A nanobody against a cyanobacterial beta-N-acetylhexosaminidase

A phenylalanine on one of the target's helices is the most distinctive residue of this site, with framework and loop side chains of the nanobody gathered around its ring. The target is a beta-N-acetylhexosaminidase from Cyanobacteriota, possibly just one domain of it.

Target: MAWVFSLSAECGTKQSEAEQFAQYFNQISWTISNGTHSQCRAEIFQDIEENWWCRVCPSGISEIGIDTPESAYLMTEIGIFLYHSLRFAPPFRYALVGMEVDEFRTYSELIEESALVFPGLVLAEAVWQATGSDSVFRSFSLGYVWKPYEGEVYRPLIASPDLKNKLDELLSVG

Starting binder: QVQLQESGGGLVQPGGSLRLSCAASGTDSDSDAMGWYRQAPGKERELVASILSEDLIMYAESVEGRFTISRDNVKNTLYLQMNSLKPEDTAMYYCRDTEPSSWGQGTQVTVSS

A model of the two together, with the target as the first chain:
Amino acid sequence: MAWVFSLSAECGTKQSEAEQFAQYFNQISWTISNGTHSQCRAEIFQDIEENWWCRVCPSGISEIGIDTPESAYLMTEIGIFLYHSLRFAPPFRYALVGMEVDEFRTYSELIEESALVFPGLVLAEAVWQATGSDSVFRSFSLGYVWKPYEGEVYRPLIASPDLKNKLDELLSVG
Amino acid sequence: QVQLQESGGGLVQPGGSLRLSCAASGTDSDSDAMGWYRQAPGKERELVASILSEDLIMYAESVEGRFTISRDNVKNTLYLQMNSLKPEDTAMYYCRDTEPSSWGQGTQVTVSS
């Protein structure tokens, strides 16, 4: 099963705003520390609350998962580039970089869980105020705050089915 | 409040070069992300390049390999070296700092034979 590493941004009720956000990311690229040229593929979709999202998938790593310490490093570097690029993006309401973050919270869920904080969560100031103005958030860019990104973590039991199976066998004894 | 002033634009033939400068001054000019945008007549403003550090640089695909963004933190000046210019690069070029929302006045680049 493939995991998707991405930036996901909720852009509000207007499809055109998500389209502008996607167009921005579809036009940019980076060279990362191993010399690889990385590009983004951005797609839009609508959630069950009829708000529009943009999913931004970086080339080369978005589908591999964090299966080694080296892949966690590479994903973290790309995550940093995604956040750098996000500071120049067209308007959005909230966004997160990580594994499997497509519509990680609908707007209603985000508001109802106002104390919820993900490392890397970026909020427009209006959304931050609506979630209770938690003081853990710092300035991200003009009109935006975030809980600073902490990178990606290699976890052997998630990364290795063989190790997970061995643990499951251990846990079933008794 | 950061104040931004662009310069270095002009008229140049296809294949030529220009270097744009953006002098930044104000209350917070250290280590902020900065970038260049451009706007051709009748089109929306688009990002051309941005820099946070020497190792964190982004380019639009249309200019990659031809344009180079750099920053002199001692002079608080952002640069855009534009080589192999094409008529499609004709636009007003703007500098932006991510913390304030202000834009500079822009500097015109015109590439024509």
């Amino acid at each position: 099963m493939a995991w998707v590493f991405s930036l996901s941004a909720e852009c509000g009720t207007k499809q055109s705003e998500a389209e502008q956000f996607a167009q921005y990311f579809n036009q940019i690229s980076w060279t990362i520390s191993n010399g690889t040229h990385s590009q983004c593929r951005a797609e839009i979709f609508q959630d069950i609350e009829e708000n529009w999202w943009c999913r931004v998938c970086p080339s080369g790593i978005s589908e591999i998962g964090i299966d080694t310490p080296e892949s966690a490093y590479l994903m973290t570097e790309i995550g940093i580039f995604l956040y750098h690029s996000l500071r120049f993006a067209p308007p959005f309401r909230y966004a997160l970089v990580g594994m499997e973050v497509d519509e990680f919270r609908t707007y209603s869920e985000l508001i109802e869980e106002s104390a919820l904080v993900f490392p890397g969560l970026v909020l427009a100031e209006a959304v931050w105020q609506a979630t209770g103005s938690d003081s853990v958030f710092r300035s991200f860019s003009l009109g935006y705050v975030w809980k600073p990104y902490e990178g990606e973590v290699y976890r052997p039991l998630i990364a290795s089915p063989d190790l997970k199976n061995k643990l499951d066998e251990l846990l079933s004894v008794g | 409040q950061v104040q931004l002033q662009e310069s270095g634009g002009g008229l140049v033939q296809p294949g030529g070069s220009l270097r744009l400068s953006c002098a930044a001054s104000g209350t917070d000019s250290d280590s902020d992300a900065m970038g260049w945008y451009r706007q051709a007549p009748g089109k929306e403003r688009e990002l051309v390049a941005s820099i946070l550090s020497e190792d964190l640089i982004m380019y639009a695909e249309s200019v990659e390999g031809r344009f180079t963004i750099s920053r002199d933190n001692v002079k608080n000046t952002l640069y855009l070296q534009m080589n192999s210019l094409k008529p499609e690069d004709t636009a007003m070029y703007y500098c932006r700092d991510t913390e304030p929302s202000s834009w500079g006045q822009g500097t015109q680049v015109t590439v024509s034979s």

All structures and outcomes here are model predictions, so experiments could disagree. Numbering is sequential, not by an antibody scheme.

That phenylalanine is Phe88, initially contacted by binder Ala33, Tyr37, Leu47, Ser50 and Thr98. CDR2 covers target Ile80, Phe81 and His84 and runs along the strand carrying Ile28, while CDR3 reaches Leu142. Each step mutates the template, meaning the best design so far. Mutated residues are always the binder's, and their contact partners the target's.

The first step makes Leu56Ile and Met58Val in CDR2, where the leucine rests on Ile80 and Phe81 and the methionine on Ile28 and Ser85. The prediction is a large improvement on the starting design, and this becomes the template. Ile56 adds His84, while Val58 keeps Ile28 and trades Ser85 for Trp30 and His84. Binder Leu52 also settles on His84, and binder Glu99 hydrogen-bonds to Ser139. Compact, branched side chains probably fit this largely aromatic patch better, though the mutations share the credit.

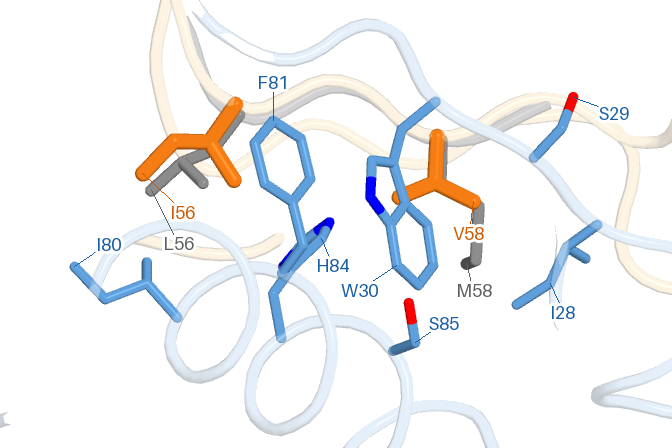
Leu56Ile and Met58Val near target Ile28, Trp30, Ile80, Phe81 and His84, with old side chains gray, new ones orange and target residues blue. Each close-up shows one of several predicted models, with close polar atoms joined by dashes; a bond that most other predictions lack is treated as absent in the text.

Next come Ser50His, Ile51Trp and Ser101Phe. Ser50 hydrogen-bonds to His84 and lies against Phe88, Ile51 grazes His84, and Ser101 contacts Leu142. The modelled complex is likely much looser than the template's. No reliable pose emerges. Crowding by the added rings is plausible, but no single one can be blamed.

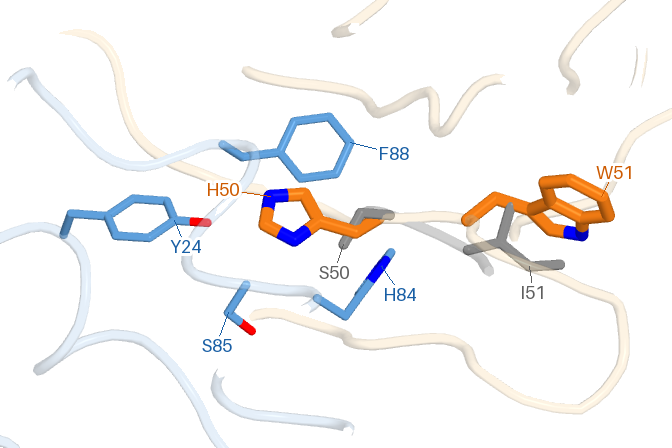
Ser50His and Ile51Trp with target Tyr24, His84, Ser85 and Phe88.

Asp55Val changes a CDR2 residue that only brushes Phe81. The computed effect is unfavorable. Valine makes the same marginal contact, so the contacts do not explain it.

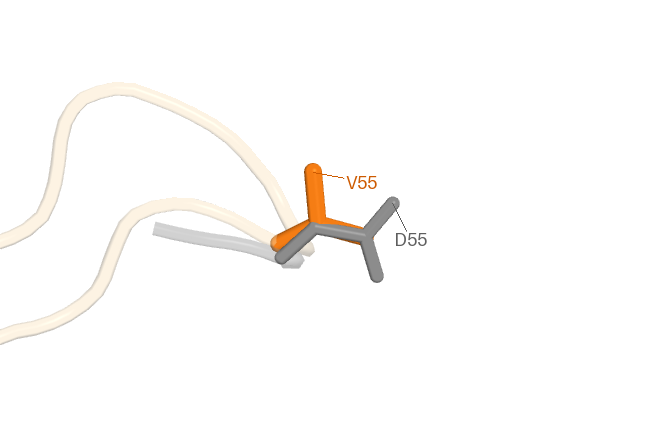
Asp55Val, with no target residue close enough to draw.

Ile56Ser and Tyr59Thr follow. Ile56 covers Ile80, Phe81 and His84, and Tyr59 pairs with Ser29 backbone to backbone. In the model, this appears highly detrimental to binding. Thr59 keeps the pairing, but Ser56 offers only a hydrogen bond to His84, and binder Val58 loses Trp30. Lost nonpolar packing is the likeliest cause.

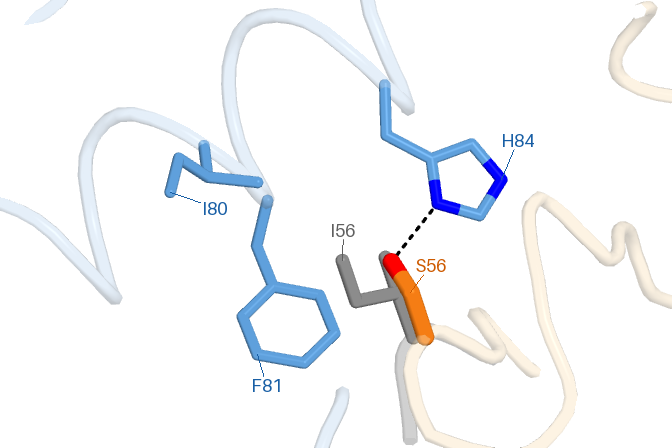
Ile56Ser with target Ile80, Phe81 and His84.

The next step combines Asp32Ser, Ile56Leu and Glu99Asn. Asp32 has no lasting contact, Ile56 sits on its helical patch, and Glu99 bonds to Ser139. If these are applied, binding is predicted to go down. Ser32 remains uninvolved, Leu56 misses His84, and the shorter Asn99 scarcely reaches Ser139. Either loss could contribute.

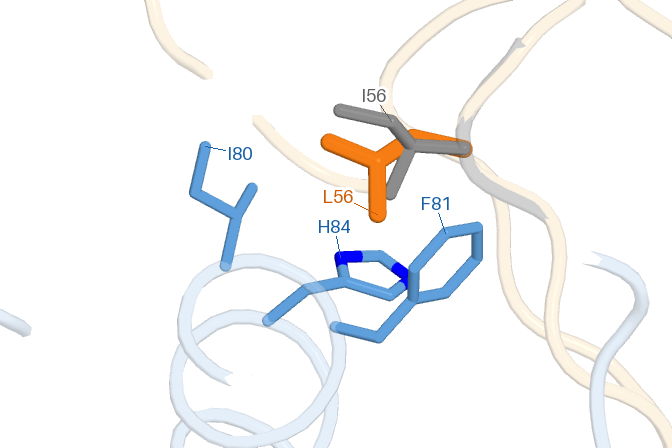
Ile56Leu with target Ile80, Phe81 and His84.

Thr98Ala trims a CDR3 side chain lying on Phe88. The prediction is a large regression from the template. Ala98 touches both Arg87 and Phe88, but binder Val58 loses Trp30 and binder Glu64 loses its hydrogen bond to His37. These distant losses suggest that, in this loop context, the whole binder shifts.

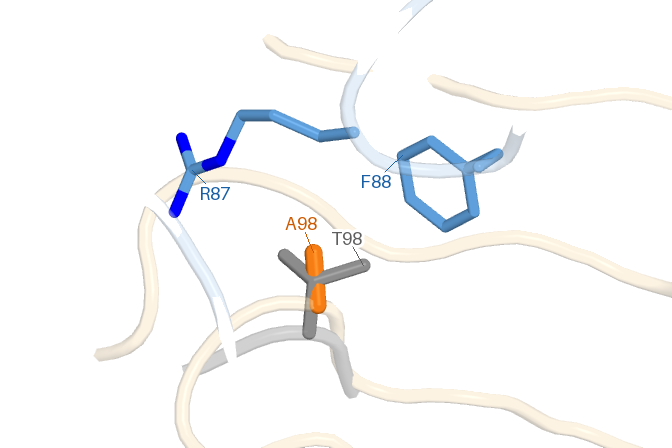
Thr98Ala with target Arg87 and Phe88.

Gly35Met and Ser101Tyr enlarge a glycine that just meets Phe88 and the serine against Leu142. The predicted complex is likely far looser than the template's. The model cannot place the binder with confidence. Methionine may take space that Phe88 needs, or a ring at 101 may fit poorly.

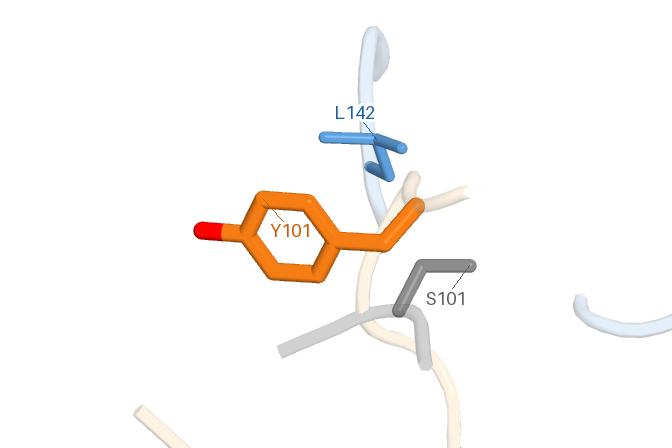
Ser101Tyr near target Leu142, with the variant laid onto the earlier design's pose.

Val58Asn, Thr98Pro and Ser101Gly replace residues that contact, respectively, the Ile28, Trp30 and His84 cluster, Phe88, and Leu142. The modelled effect is unfavorable. Pro98 meets Arg87 and Phe88 and makes a backbone hydrogen bond with Leu142, which Gly101 only skims. Asn58 gives up its cluster for a hydrogen bond to Ser85, probably a poor exchange.

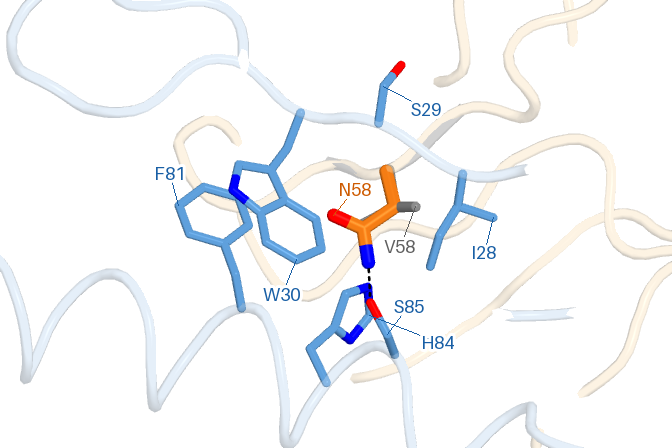
Val58Asn with target Ile28, Trp30, Phe81, His84 and Ser85.

Then come Leu52Tyr, Tyr59Val and Arg96Leu. Leu52 rests on His84, Tyr59 pairs with the Ser29 backbone, and Arg96 lightly touches Arg87 and Phe88. The set appears very detrimental to predicted binding. With no dependable pose, the contacts cannot say which mutation is responsible.

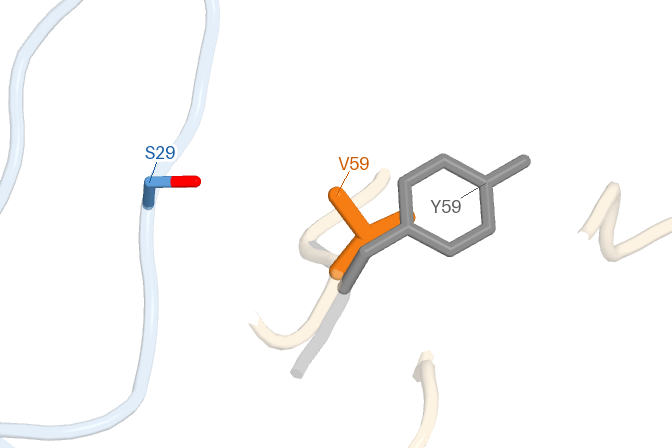
Tyr59Val with target Ser29.

Thr98Ser removes a methyl group from the residue against Phe88. If it is applied, binding is expected to fall sharply. Ser98 still contacts Phe88, yet binder Val58 again loses Trp30. As with alanine, shrinking this residue in the current loop seems to disturb the fit elsewhere.

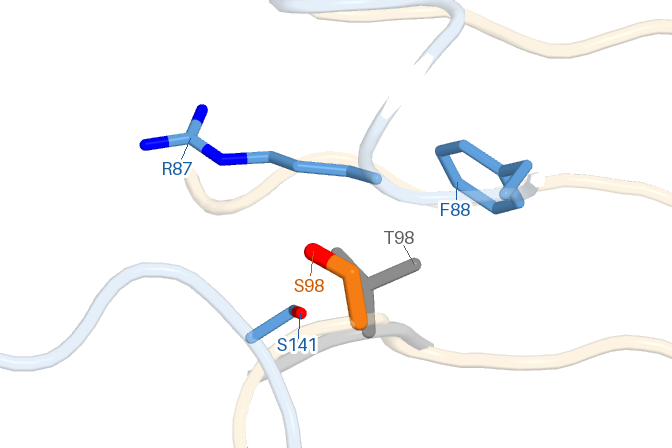
Thr98Ser with target Arg87, Phe88 and Ser141.

Pro100Ser alters a CDR3 residue with no stable target contact. The prediction is an improvement, so this becomes the template. Ser100 barely reaches Leu142, while binder Glu99 loses its bond to Ser139 and binder Ser101 eases off Leu142. Those changes do not explain the gain, although removing proline may let the loop settle more comfortably.

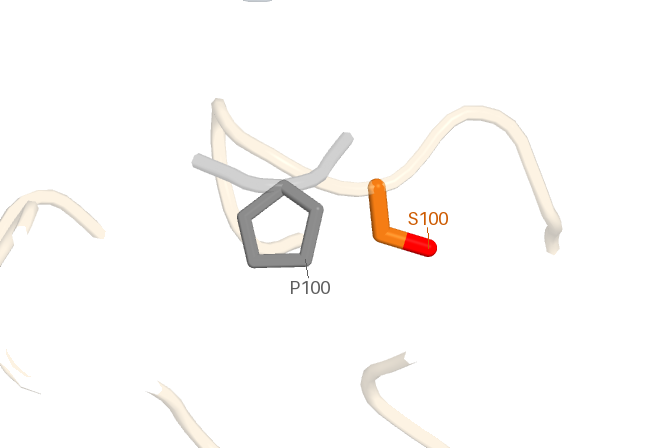
Pro100Ser, with the old binder laid onto the new pose and no target residue close enough to draw.

Leu52Gln and Ile57Gly change the leucine on His84 and an isoleucine that grazes Trp30 and Phe81. The computed complex is likely much looser than the template's. Gln52 keeps His84 and Gly57 makes no steady contact, but binder Ile56 loses Ile80 and His84, and binder Val58 loses Ile28. A flexible glycine between those two may unsettle both, though the glutamine could contribute.

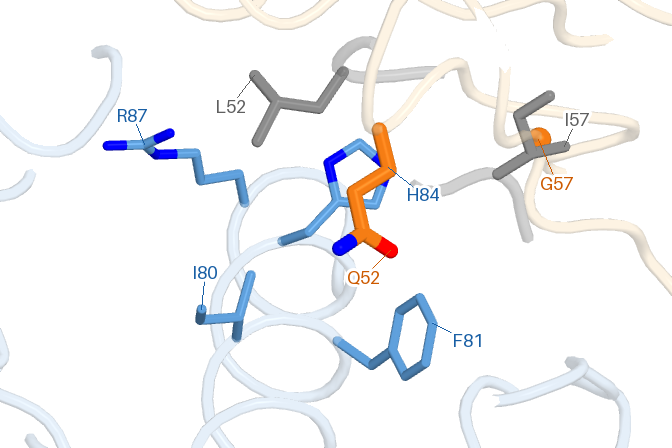
Leu52Gln and Ile57Gly with target Ile80, Phe81, His84 and Arg87.

Asp55Arg, Thr98Ala and Ser101Gly come together. Asp55 brushes Phe81 and Ser101 brushes Leu142, while Thr98 now contacts Arg87 and Phe88 and bonds to the Leu142 backbone. The predicted effect is favorable, and all three enter the template. Ala98 keeps Phe88 and the backbone bond, and Arg55 and Gly101 stay peripheral, so the contacts offer no clear explanation. Thr98Ala alone fared badly with Pro100 present, which suggests its effect depends on the surrounding sequence.

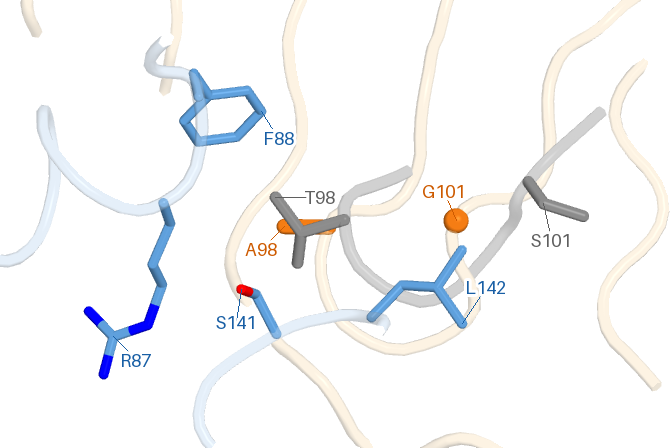
Thr98Ala and Ser101Gly with target Arg87, Phe88, Ser141 and Leu142.

Val58Ile adds a carbon to a side chain now nestled among Ile28, Trp30, Phe81 and His84. In the model, it appears detrimental to binding. Isoleucine keeps all those partners and adds Ser85, so the extra bulk probably overfills a space that valine already fits.

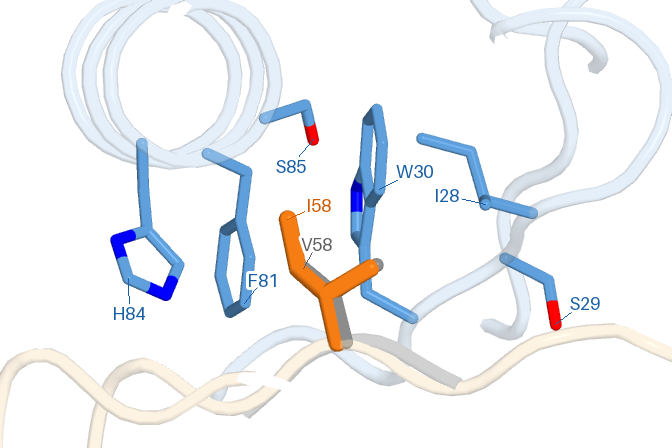
Val58Ile with target Ile28, Trp30, Phe81, His84 and Ser85.

Next are Ser50Thr, Leu52Val and Gly101Ala. Ser50 bonds to His84 and lies against it and Phe88, Leu52 leans on His84, and Gly101 skims Leu142. If these are applied, predicted binding drops steeply. No trustworthy pose is found. Both steps that enlarge Ser50 end this way, hinting at tight space, but neither isolates it.

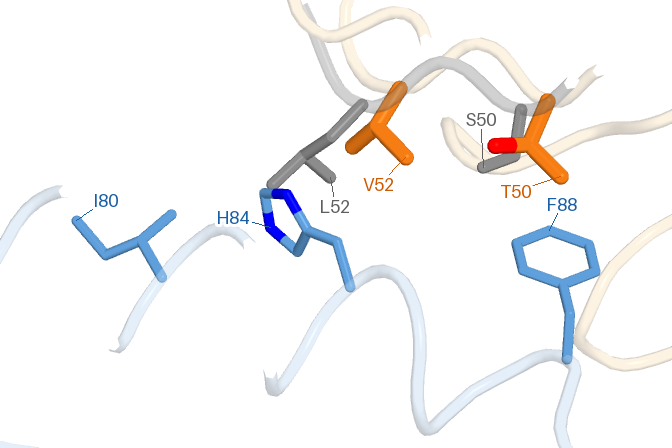
Ser50Thr and Leu52Val with target Ile80, His84 and Phe88.

Ser29Val, Met34Leu and Glu99Tyr follow. Binder Ser29 makes no regular contact, Met34 grazes Phe88, and Glu99 again bonds to Ser139, as well as to the Leu142 backbone. The prediction is essentially no change, and the template stays. Val29 and Leu34 remain marginal, while Tyr99 lies against Ser139 and keeps the backbone bond. Packing may make up for the lost side-chain hydrogen bond.

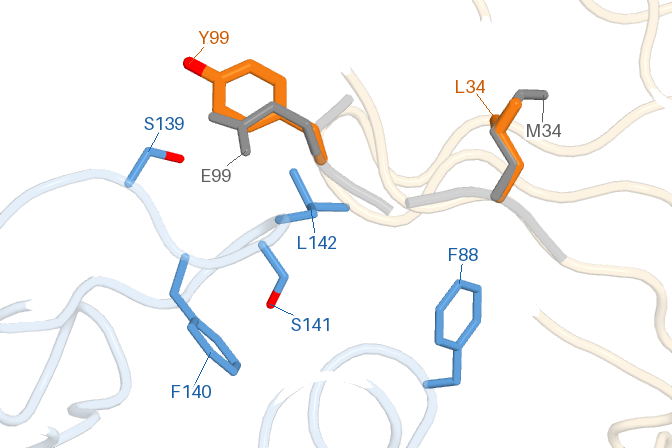
Glu99Tyr and Met34Leu with target Phe88, Ser139, Phe140, Ser141 and Leu142.

Val58Gln, Ala98Thr and Glu99Asn change the valine in the Trp30 cluster, the alanine on Phe88 and the glutamate bonded to Ser139. The modelled complex is likely far looser than the template's. Gln58 hydrogen-bonds to Tyr24 and Ser85 and keeps Ile28, but leaves Trp30, Phe81 and His84. Thr98 adds Arg87, while Asn99 loses the bonds to Ser139 and Leu142. The losses at 58 and 99 probably outweigh the new polar contacts.

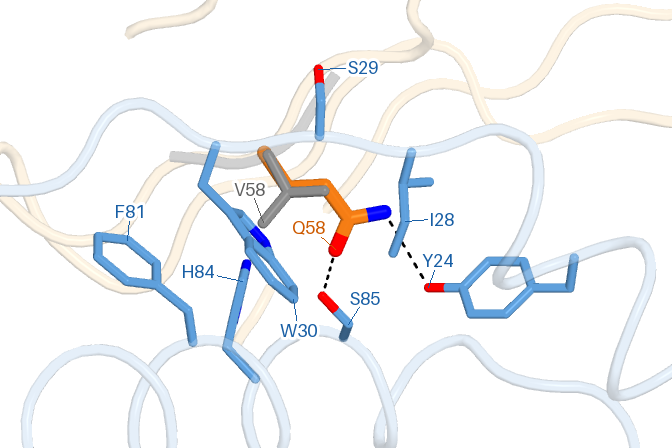
Val58Gln with target Tyr24, Ile28, Trp30, Phe81, His84 and Ser85.

The best design overall carries Asp55Arg, Leu56Ile, Met58Val, Thr98Ala, Pro100Ser and Ser101Gly. It has a confidently modelled interface and is predicted to bind far better than the starting design.

Final binder: QVQLQESGGGLVQPGGSLRLSCAASGTDSDSDAMGWYRQAPGKERELVASILSERIIVYAESVEGRFTISRDNVKNTLYLQMNSLKPEDTAMYYCRDAESGSWGQGTQVTVSS

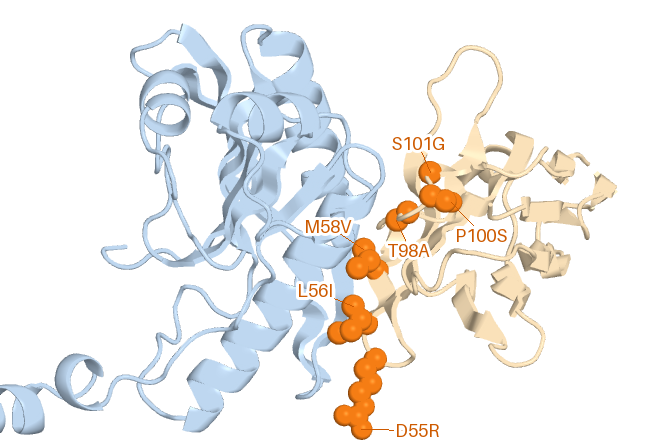
The whole final complex, with the target pale blue, the binder pale orange and side chains that differ from the start as orange spheres.

For this target, the predictions favor compact, branched nonpolar side chains in CDR2: isoleucine at binder 56 over Ile80, Phe81 and His84, and valine at 58 against Ile28, Trp30, Phe81 and His84. Variants with polar residues at either position fare worse despite new hydrogen bonds, and even isoleucine seems too large at 58.

Target Phe88 stays enclosed by binder Ala33, Tyr37, Leu47, Ser50 and Ala98, with Ser50 and Leu52 also holding His84. Backbone bonds from binder Tyr59 and Glu61 secure target Ser29 and Gln27, and binder Glu64 bonds to Ser29 and His37. In CDR3, the predictions favor small residues at 98, 100 and 101 in combination, with glutamate or tyrosine at 99 and backbone bonds to Leu142. They argue against shrinking 98 alone while Pro100 remains and, on the weaker evidence of combined mutations, against bulk at 35, 50 or 101, glycine at 57 and asparagine at 99.